Our target was a bacterial four helix bundle protein: MRSHKDLVVWQKSIDMVSEIYRLTKSYPEDQKFGLVSQMQRASVSIPANIAEGYGRHATKEYSYFLRIALGSLAELDALITISRKLSYLPVEECSKLEAQLGTIGKMFYALHKRIH

Our starting design was a 75-residue minibinder: SERERDERLLRRLFAQLLANADKKDAAVAAPTQDARTGPGGRFDPEHSDAYEYFAPAVHSLLGQIIALLDKLERQ

The two are predicted to dock like this:
């Protein structure tokens, strides 16, 4: 591997960002600076912190950025649940997103545990 | 009414969520302003007080919002 872009977890998290931006466009306008903004930031935080951690040489710095990415993934999962309860996302879309998060989360959990 | 009171609480929880999430994200974006740039160099990830304060607050607020939405669904 020559960069973080070769990491499958990074690639999958980038795909997740695209889905979140696409799906949040149909949210009510009054959610643009609240829920939508927070979901989009949480989604972007995941691949951003993978990339930041990948570029670090010290184990503590690497594990810190992976921990932030994992926290953002948990945050996004909760926001998807909130979106479903508010009827902003159909159940089928929520199920697909949750499956994608689960796959990414398994990859993160294994990496995070290995470092600690 | 109970529903109106719960809807006002929901709006307050969302506002608190956004504020705490903004501060959590700012702490990650500017770690060099954290008092935790300890002996190992400019960045010490184990001692980011701002992140460690606001990240748990965000997760707690998310849980409270979910619980309140469940309550409102039953009304």

The site was mostly helical. The target offered hydrophobic side chains, including Tyr64, Phe65, Ile68, Leu79 and Ile82, among charged ones such as Arg41, Arg67, Glu75 and Lys85. The binder met them with two helices and a connecting loop.

All structures and binding outcomes here were computed, and none was measured. Each trial added mutations to the best binder so far, which I'll call the reference. Residues are the binder's unless I assign them to the target.

## Trial 1: Glu52 and His59

We began with p.Glu52Leu + p.His59Phe, both in the second helix. Glu52 had formed a salt bridge with target Arg67, and His59 had rested against target Ala74 and Glu75. The pair seemed to diminish predicted affinity sharply. No reliable bound arrangement emerged, so I could only suspect the loss of polar partners for those target charges. The start remained the reference.

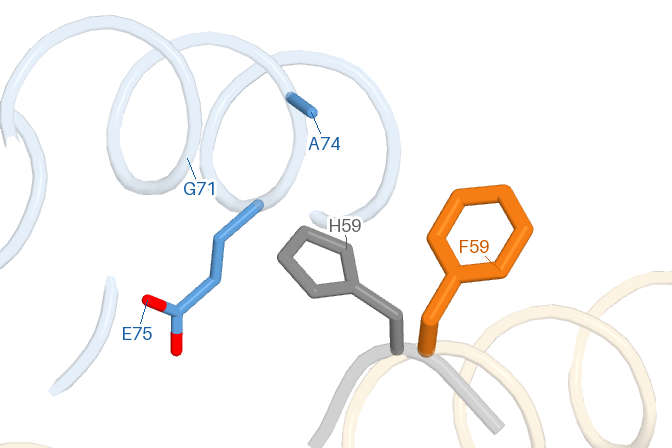
Here is p.His59Phe beside target Gly71, Ala74 and Glu75, with the old side chain gray, the new one orange and the target blue. Each close-up shows one of several predicted models, with close polar atoms joined by dashes; the discussion ignores those that don't recur across predictions.

## Trial 2: Ser48 and Glu52

Ser48, in the second helix, had grazed target Tyr64, while Glu52 paired with target Arg67. Given p.Ser48Glu + p.Glu52His, the model expected greatly diminished binding and could not place the binder with confidence. Removing that salt bridge was again a plausible cause, though neither mutation was tested alone.

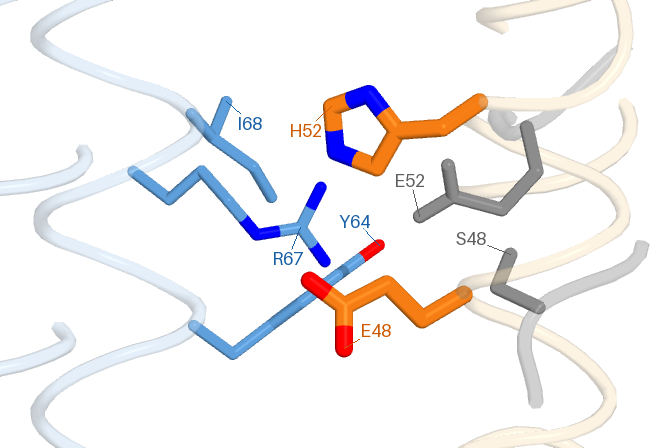
The p.Ser48Glu + p.Glu52His variant is overlaid on the earlier pose, near target Tyr64, Arg67 and Ile68.

## Trial 3: Leu18 and Phe43

Leu18, in the first helix, had lain against target Gly34, and the loop's Phe43 against target Glu61, Tyr64 and Phe65. The p.Leu18Asn + p.Phe43Val form was predicted to grip more tightly, and became the reference.

Asn18 hydrogen-bonded to the backbone of target Phe33 and leaned on target Gln38, against which Leu17 and Ala21 no longer packed. Val43 had no consistent partner. A small amide may have suited the target's loop backbone better than leucine, whose side chain cannot hydrogen-bond, but the credit belonged to the pair.

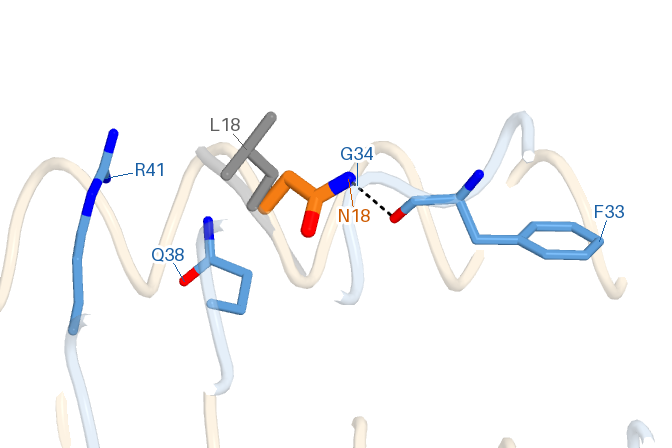
This is p.Leu18Asn among target Phe33, Gly34, Gln38 and Arg41.

## Trial 4: Leu9 and Glu46

Next we looked at p.Leu9Glu + p.Glu46Lys, one position in each helix, neither in steady contact with the target. The predicted call was essentially no change. The new side chains also stayed clear, probably explaining why their charges mattered little, and we kept the reference.

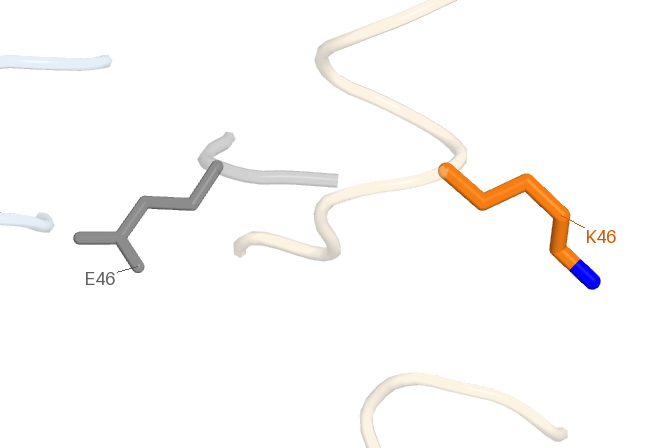
For p.Glu46Lys, the old binder is overlaid on the new pose, with no target residue close enough to draw.

## Trial 5: Asp25 and Arg42

Asp25, in the first helix, had brushed target Arg41, and the loop's Arg42 had formed a salt bridge with target Glu52. After p.Asp25Tyr + p.Arg42Val, the modelled binder likely bound more loosely, and we set it aside.

Tyr25 hydrogen-bonded to target Ser72, Val42 met target Ala48, Glu52 and Phe65, and the binder's loop gained backbone hydrogen bonds to target Ser45 and Asn49. But the salt bridge disappeared, and Phe14 and Asn18 both lost their hold on target Phe33. Those losses may have outweighed the gains.

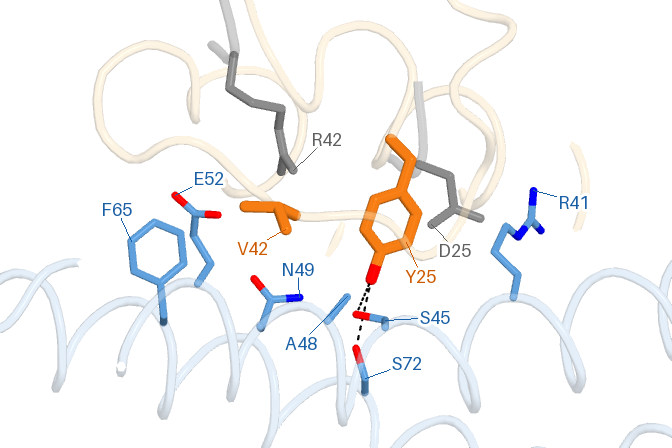
Target Arg41, Glu52, Phe65 and Ser72 accompany p.Asp25Tyr + p.Arg42Val, with the old binder overlaid on the new pose.

## Trial 6: Leu62 and Ile65

In the second helix, Leu62 had nestled against target Glu75, Ala78 and Leu79, and Ile65 against target Ile82. Here p.Leu62Met + p.Ile65Phe seemed to cut computed affinity severely. There was no trustworthy complex to inspect, but perhaps this closely fitted patch could not accept longer or bulkier side chains, even hydrophobic ones.

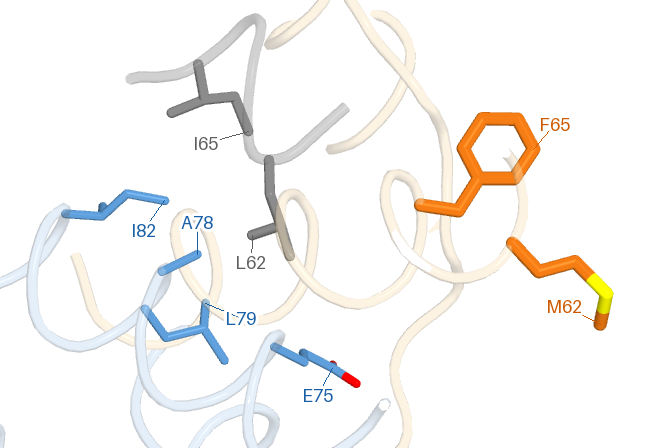
The p.Leu62Met + p.Ile65Phe variant is placed on the earlier pose, against target Glu75, Ala78, Leu79 and Ile82.

## Trial 7: Val28 and Pro45

Val28, in the first helix, had touched target Ile68, while Pro45, early in the second, had no regular partner. Given p.Val28Ile + p.Pro45Trp, the model expected roughly unaltered binding, so the reference stood. Ile28 kept the same neighbor, and Trp45 reached target Glu61, Tyr64 and Phe65. The contacts did not explain why that extra packing brought no benefit.

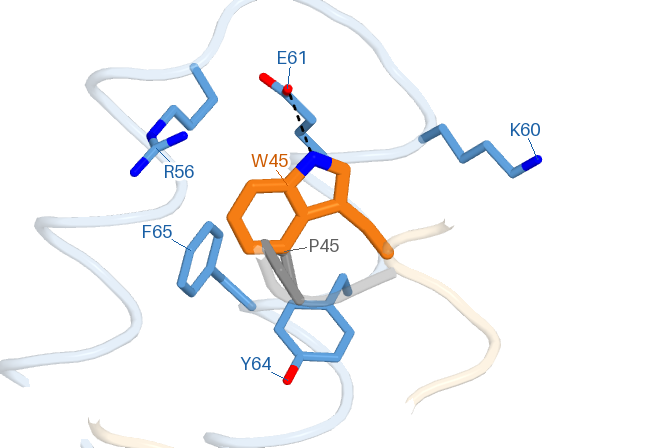
Here p.Pro45Trp appears with target Glu61, Tyr64 and Phe65.

## Trial 8: Arg42 and His59

Arg42 had paired with target Glu52, and His59 had sat against target Ala74 and Glu75. The p.Arg42Glu + p.His59Arg form was predicted to grip far less tightly, with no dependable placement. Glu42 may have repelled its acidic neighbor, or arginine, like phenylalanine earlier, may have been too large for histidine's space.

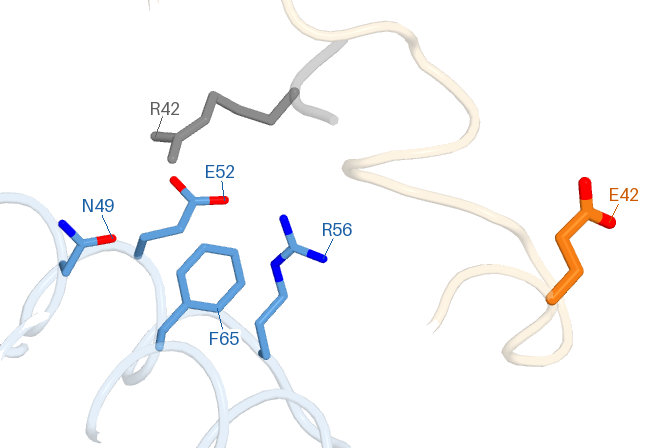
This overlay on the earlier pose shows p.Arg42Glu near target Asn49, Glu52, Arg56 and Phe65.

## Trial 9: Glu52 and Ile66

We then looked at p.Glu52Trp + p.Ile66Gln in the second helix. Glu52 had bridged to target Arg67, and Ile66 had fitted among target Ala78, Thr81, Ile82 and Lys85. The predicted call was reduced binding.

Trp52 lay across target Tyr64, Arg67 and Ile68, and Asp49 gained a hydrogen bond to that tyrosine, while Gln66 lost target Ala78. The new contacts probably could not repay a missing salt bridge and a polar amide in a largely hydrophobic patch.

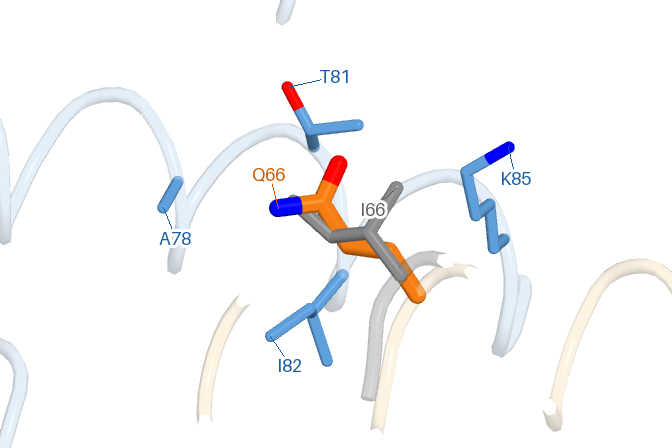
Target Ala78, Thr81, Ile82 and Lys85 are drawn around p.Ile66Gln.

## Trial 10: Glu52 and Asp70

These second-helix acids had formed salt bridges with target Arg67 and Lys85, respectively. After p.Glu52Thr + p.Asp70Trp, the binder was expected to bind much more loosely. No convincing complex emerged, plausibly because both charge pairs were removed at once.

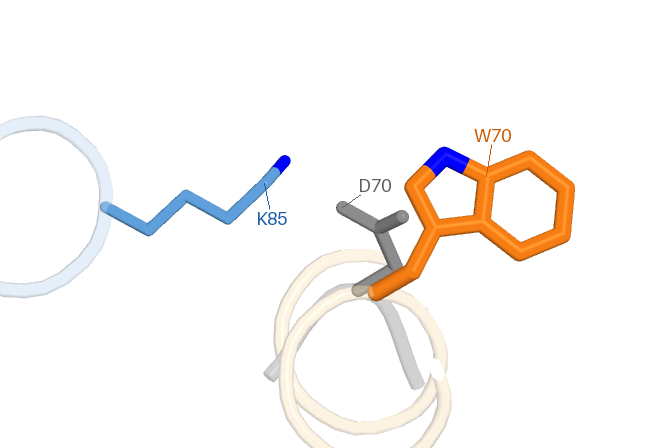
Here p.Asp70Trp is superimposed on the earlier pose beside target Lys85.

## Trial 11: Arg42 and Glu46

Back in the loop, Arg42 had paired with target Glu52, while nearby Glu46 made no lasting contact. The mutations p.Arg42Phe + p.Glu46Asp seemed to leave predicted affinity intact, and were not kept. Phe42 settled against target Lys60, Glu61 and Tyr64, and Asp46 stayed free. Aromatic packing may have compensated for the salt bridge.

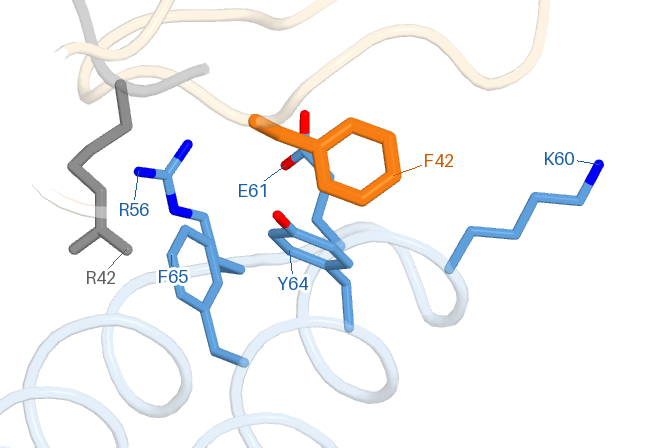
With the old binder overlaid on the new pose, p.Arg42Phe appears beside target Lys60, Glu61 and Tyr64.

## Trial 12: Leu17 and Pro31

In the first helix, Leu17 had only skimmed target Leu79, and Pro31 had no stable contact. Given p.Leu17Phe + p.Pro31Ser, the model expected improved binding, and this became the reference.

Phe17 packed against target Gln38 and Leu79. Ser31 hydrogen-bonded to target Tyr64 and touched target Phe65. Nearby, Thr32 reached target Glu52, while Ala35 met target Phe65 and made a backbone hydrogen bond to target Arg56. The ring may have filled a gap, and removing proline may have let the helix settle closer, though I could not separate their contributions.

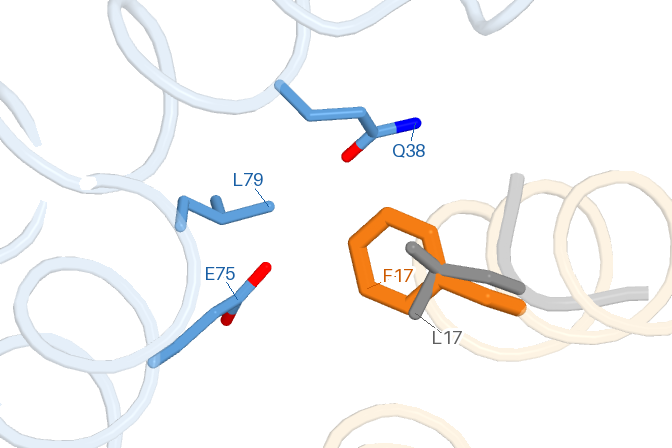
This is p.Leu17Phe with target Gln38, Glu75 and Leu79.

## Trial 13: Asn18 and Tyr51

Asn18 had hydrogen-bonded to the target's Phe33 backbone and Gln38, and Tyr51, in the second helix, had covered target Tyr64 and Ile68. The p.Asn18Glu + p.Tyr51Trp form gripped less tightly in the prediction.

Glu18 merely grazed target Gly34 and Gln38, while Trp51 kept tyrosine's partners and added target Arg67. Phe14, Ser31 and Arg36 also lost some packing. I suspected the missing hydrogen bonds, since a charged glutamate cannot donate one as asparagine does, but the larger ring could have contributed.

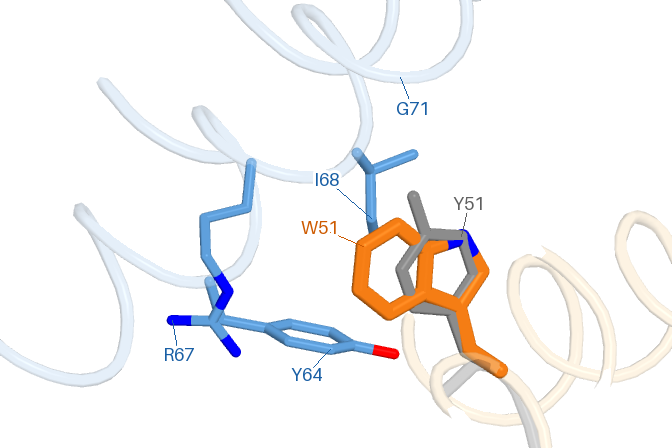
Here p.Tyr51Trp is shown with target Tyr64, Arg67, Ile68 and Gly71.

## Trial 14: Ala21 and Asp22

We looked next at p.Ala21Leu + p.Asp22Gly in the first helix. Ala21 had lightly touched target Gln38 and Glu75; Asp22 had hydrogen-bonded to that glutamine and paired with target Arg41. The predicted call was little change, and the reference stayed.

Leu21 packed against target Gln38 and Leu10 reached target Phe33, but Gly22 had no steady partner, and Phe14, Asn18 and Val58 also gave up contacts. New hydrophobic packing perhaps balanced the losses.

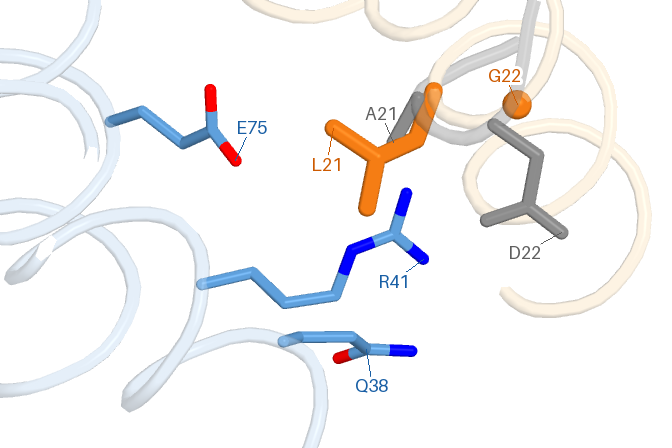
Target Gln38, Arg41 and Glu75 frame p.Ala21Leu + p.Asp22Gly.

## Trial 15: Asp25 and Ser48

Asp25 had made glancing contact with target Gln38 and Arg41, and Ser48 now rested on target Tyr64. After p.Asp25Pro + p.Ser48Asn, the modelled binder likely bound far more loosely, and its position was uncertain. Proline, lacking a backbone amide hydrogen, may have disrupted the first helix, although I could not clear Asn48.

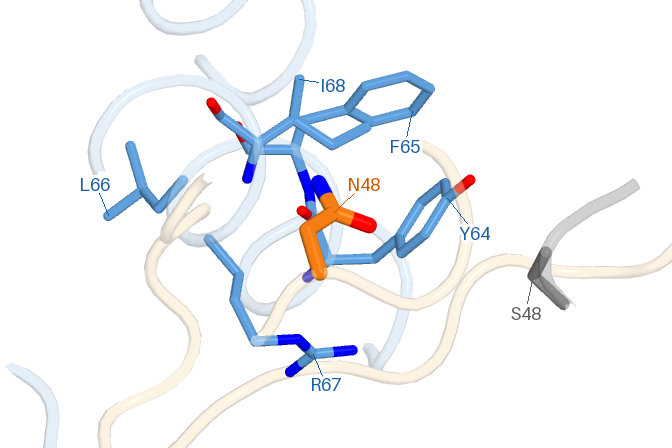
On the earlier pose, p.Ser48Asn is overlaid near target Tyr64, Phe65, Arg67 and Ile68.

## Trial 16: Val28 and Ser48

Val28 had contacted target Ile68, and Ser48 target Tyr64. Together, p.Val28Ile + p.Ser48Met seemed to preserve computed affinity, and we retained the reference. Both positions kept their partners, and Met48 extended to target Lys60 and Glu61. Those added contacts may have been too exposed to contribute much.

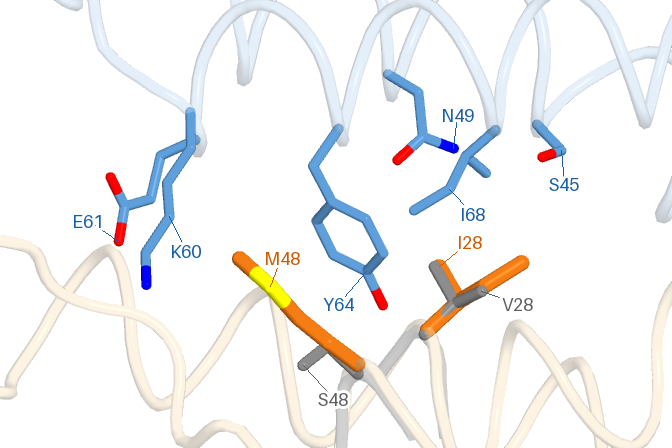
This view shows p.Val28Ile + p.Ser48Met with target Lys60, Glu61, Tyr64 and Ile68.

## Trial 17: Thr32 and Glu46

Thr32, in the first helix, had leaned on target Glu52, while Glu46 remained unengaged. Given p.Thr32Ile + p.Glu46Lys, the model expected much the same binding, so neither was kept. Ile32 added target Phe65 and Lys46 found no steady partner, suggesting that both positions tolerated some variety.

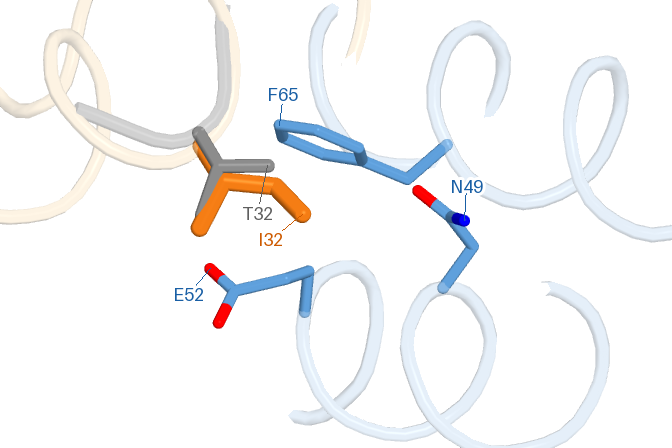
Here p.Thr32Ile sits beside target Asn49, Glu52 and Phe65.

## What the predictions favored

The best design in the series came from trial 12 and carried p.Leu17Phe + p.Leu18Asn + p.Pro31Ser + p.Phe43Val. Its predicted binding ranked far above the start, with a confidently modelled interface.

Its sequence was: SERERDERLLRRLFAQFNANADKKDAAVAASTQDARTGPGGRVDPEHSDAYEYFAPAVHSLLGQIIALLDKLERQ

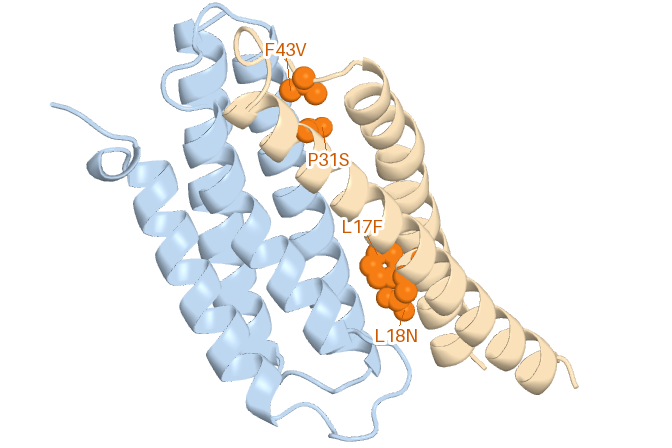
The whole final complex shows the target in pale blue, the binder in pale orange and the side chains that differ from the start as orange spheres.

So what did this target want? Along the second helix, the predictions favored aliphatic Leu62, Ile65, Ile66 and Leu69 over the target patch around Ala78 and Ile82, histidine at 59, and Tyr51 against target Tyr64 and Ile68. They also favored acids at 52 and 70, facing target Arg67 and Lys85.

Along the first helix, they favored aromatic rings at 14 and 17, an amide at 18 for the target's Phe33 backbone, a branched hydrophobic residue at 28 and serine at 31. Lys24 and Arg36 paired with target Glu75 and Glu52. In the loop, valine sufficed at 43, ultimately touching target Glu61, Tyr64 and Phe65. Extra packing from 32, 45 or 48 brought no clear gain.

Because mutations came in pairs, my cautions are inferences. The predictions argued against removing the acid at 52, enlarging 59, reshaping 62 and 65 together, making 66 polar, placing an acid at 18 or 42, or putting tyrosine or proline at 25.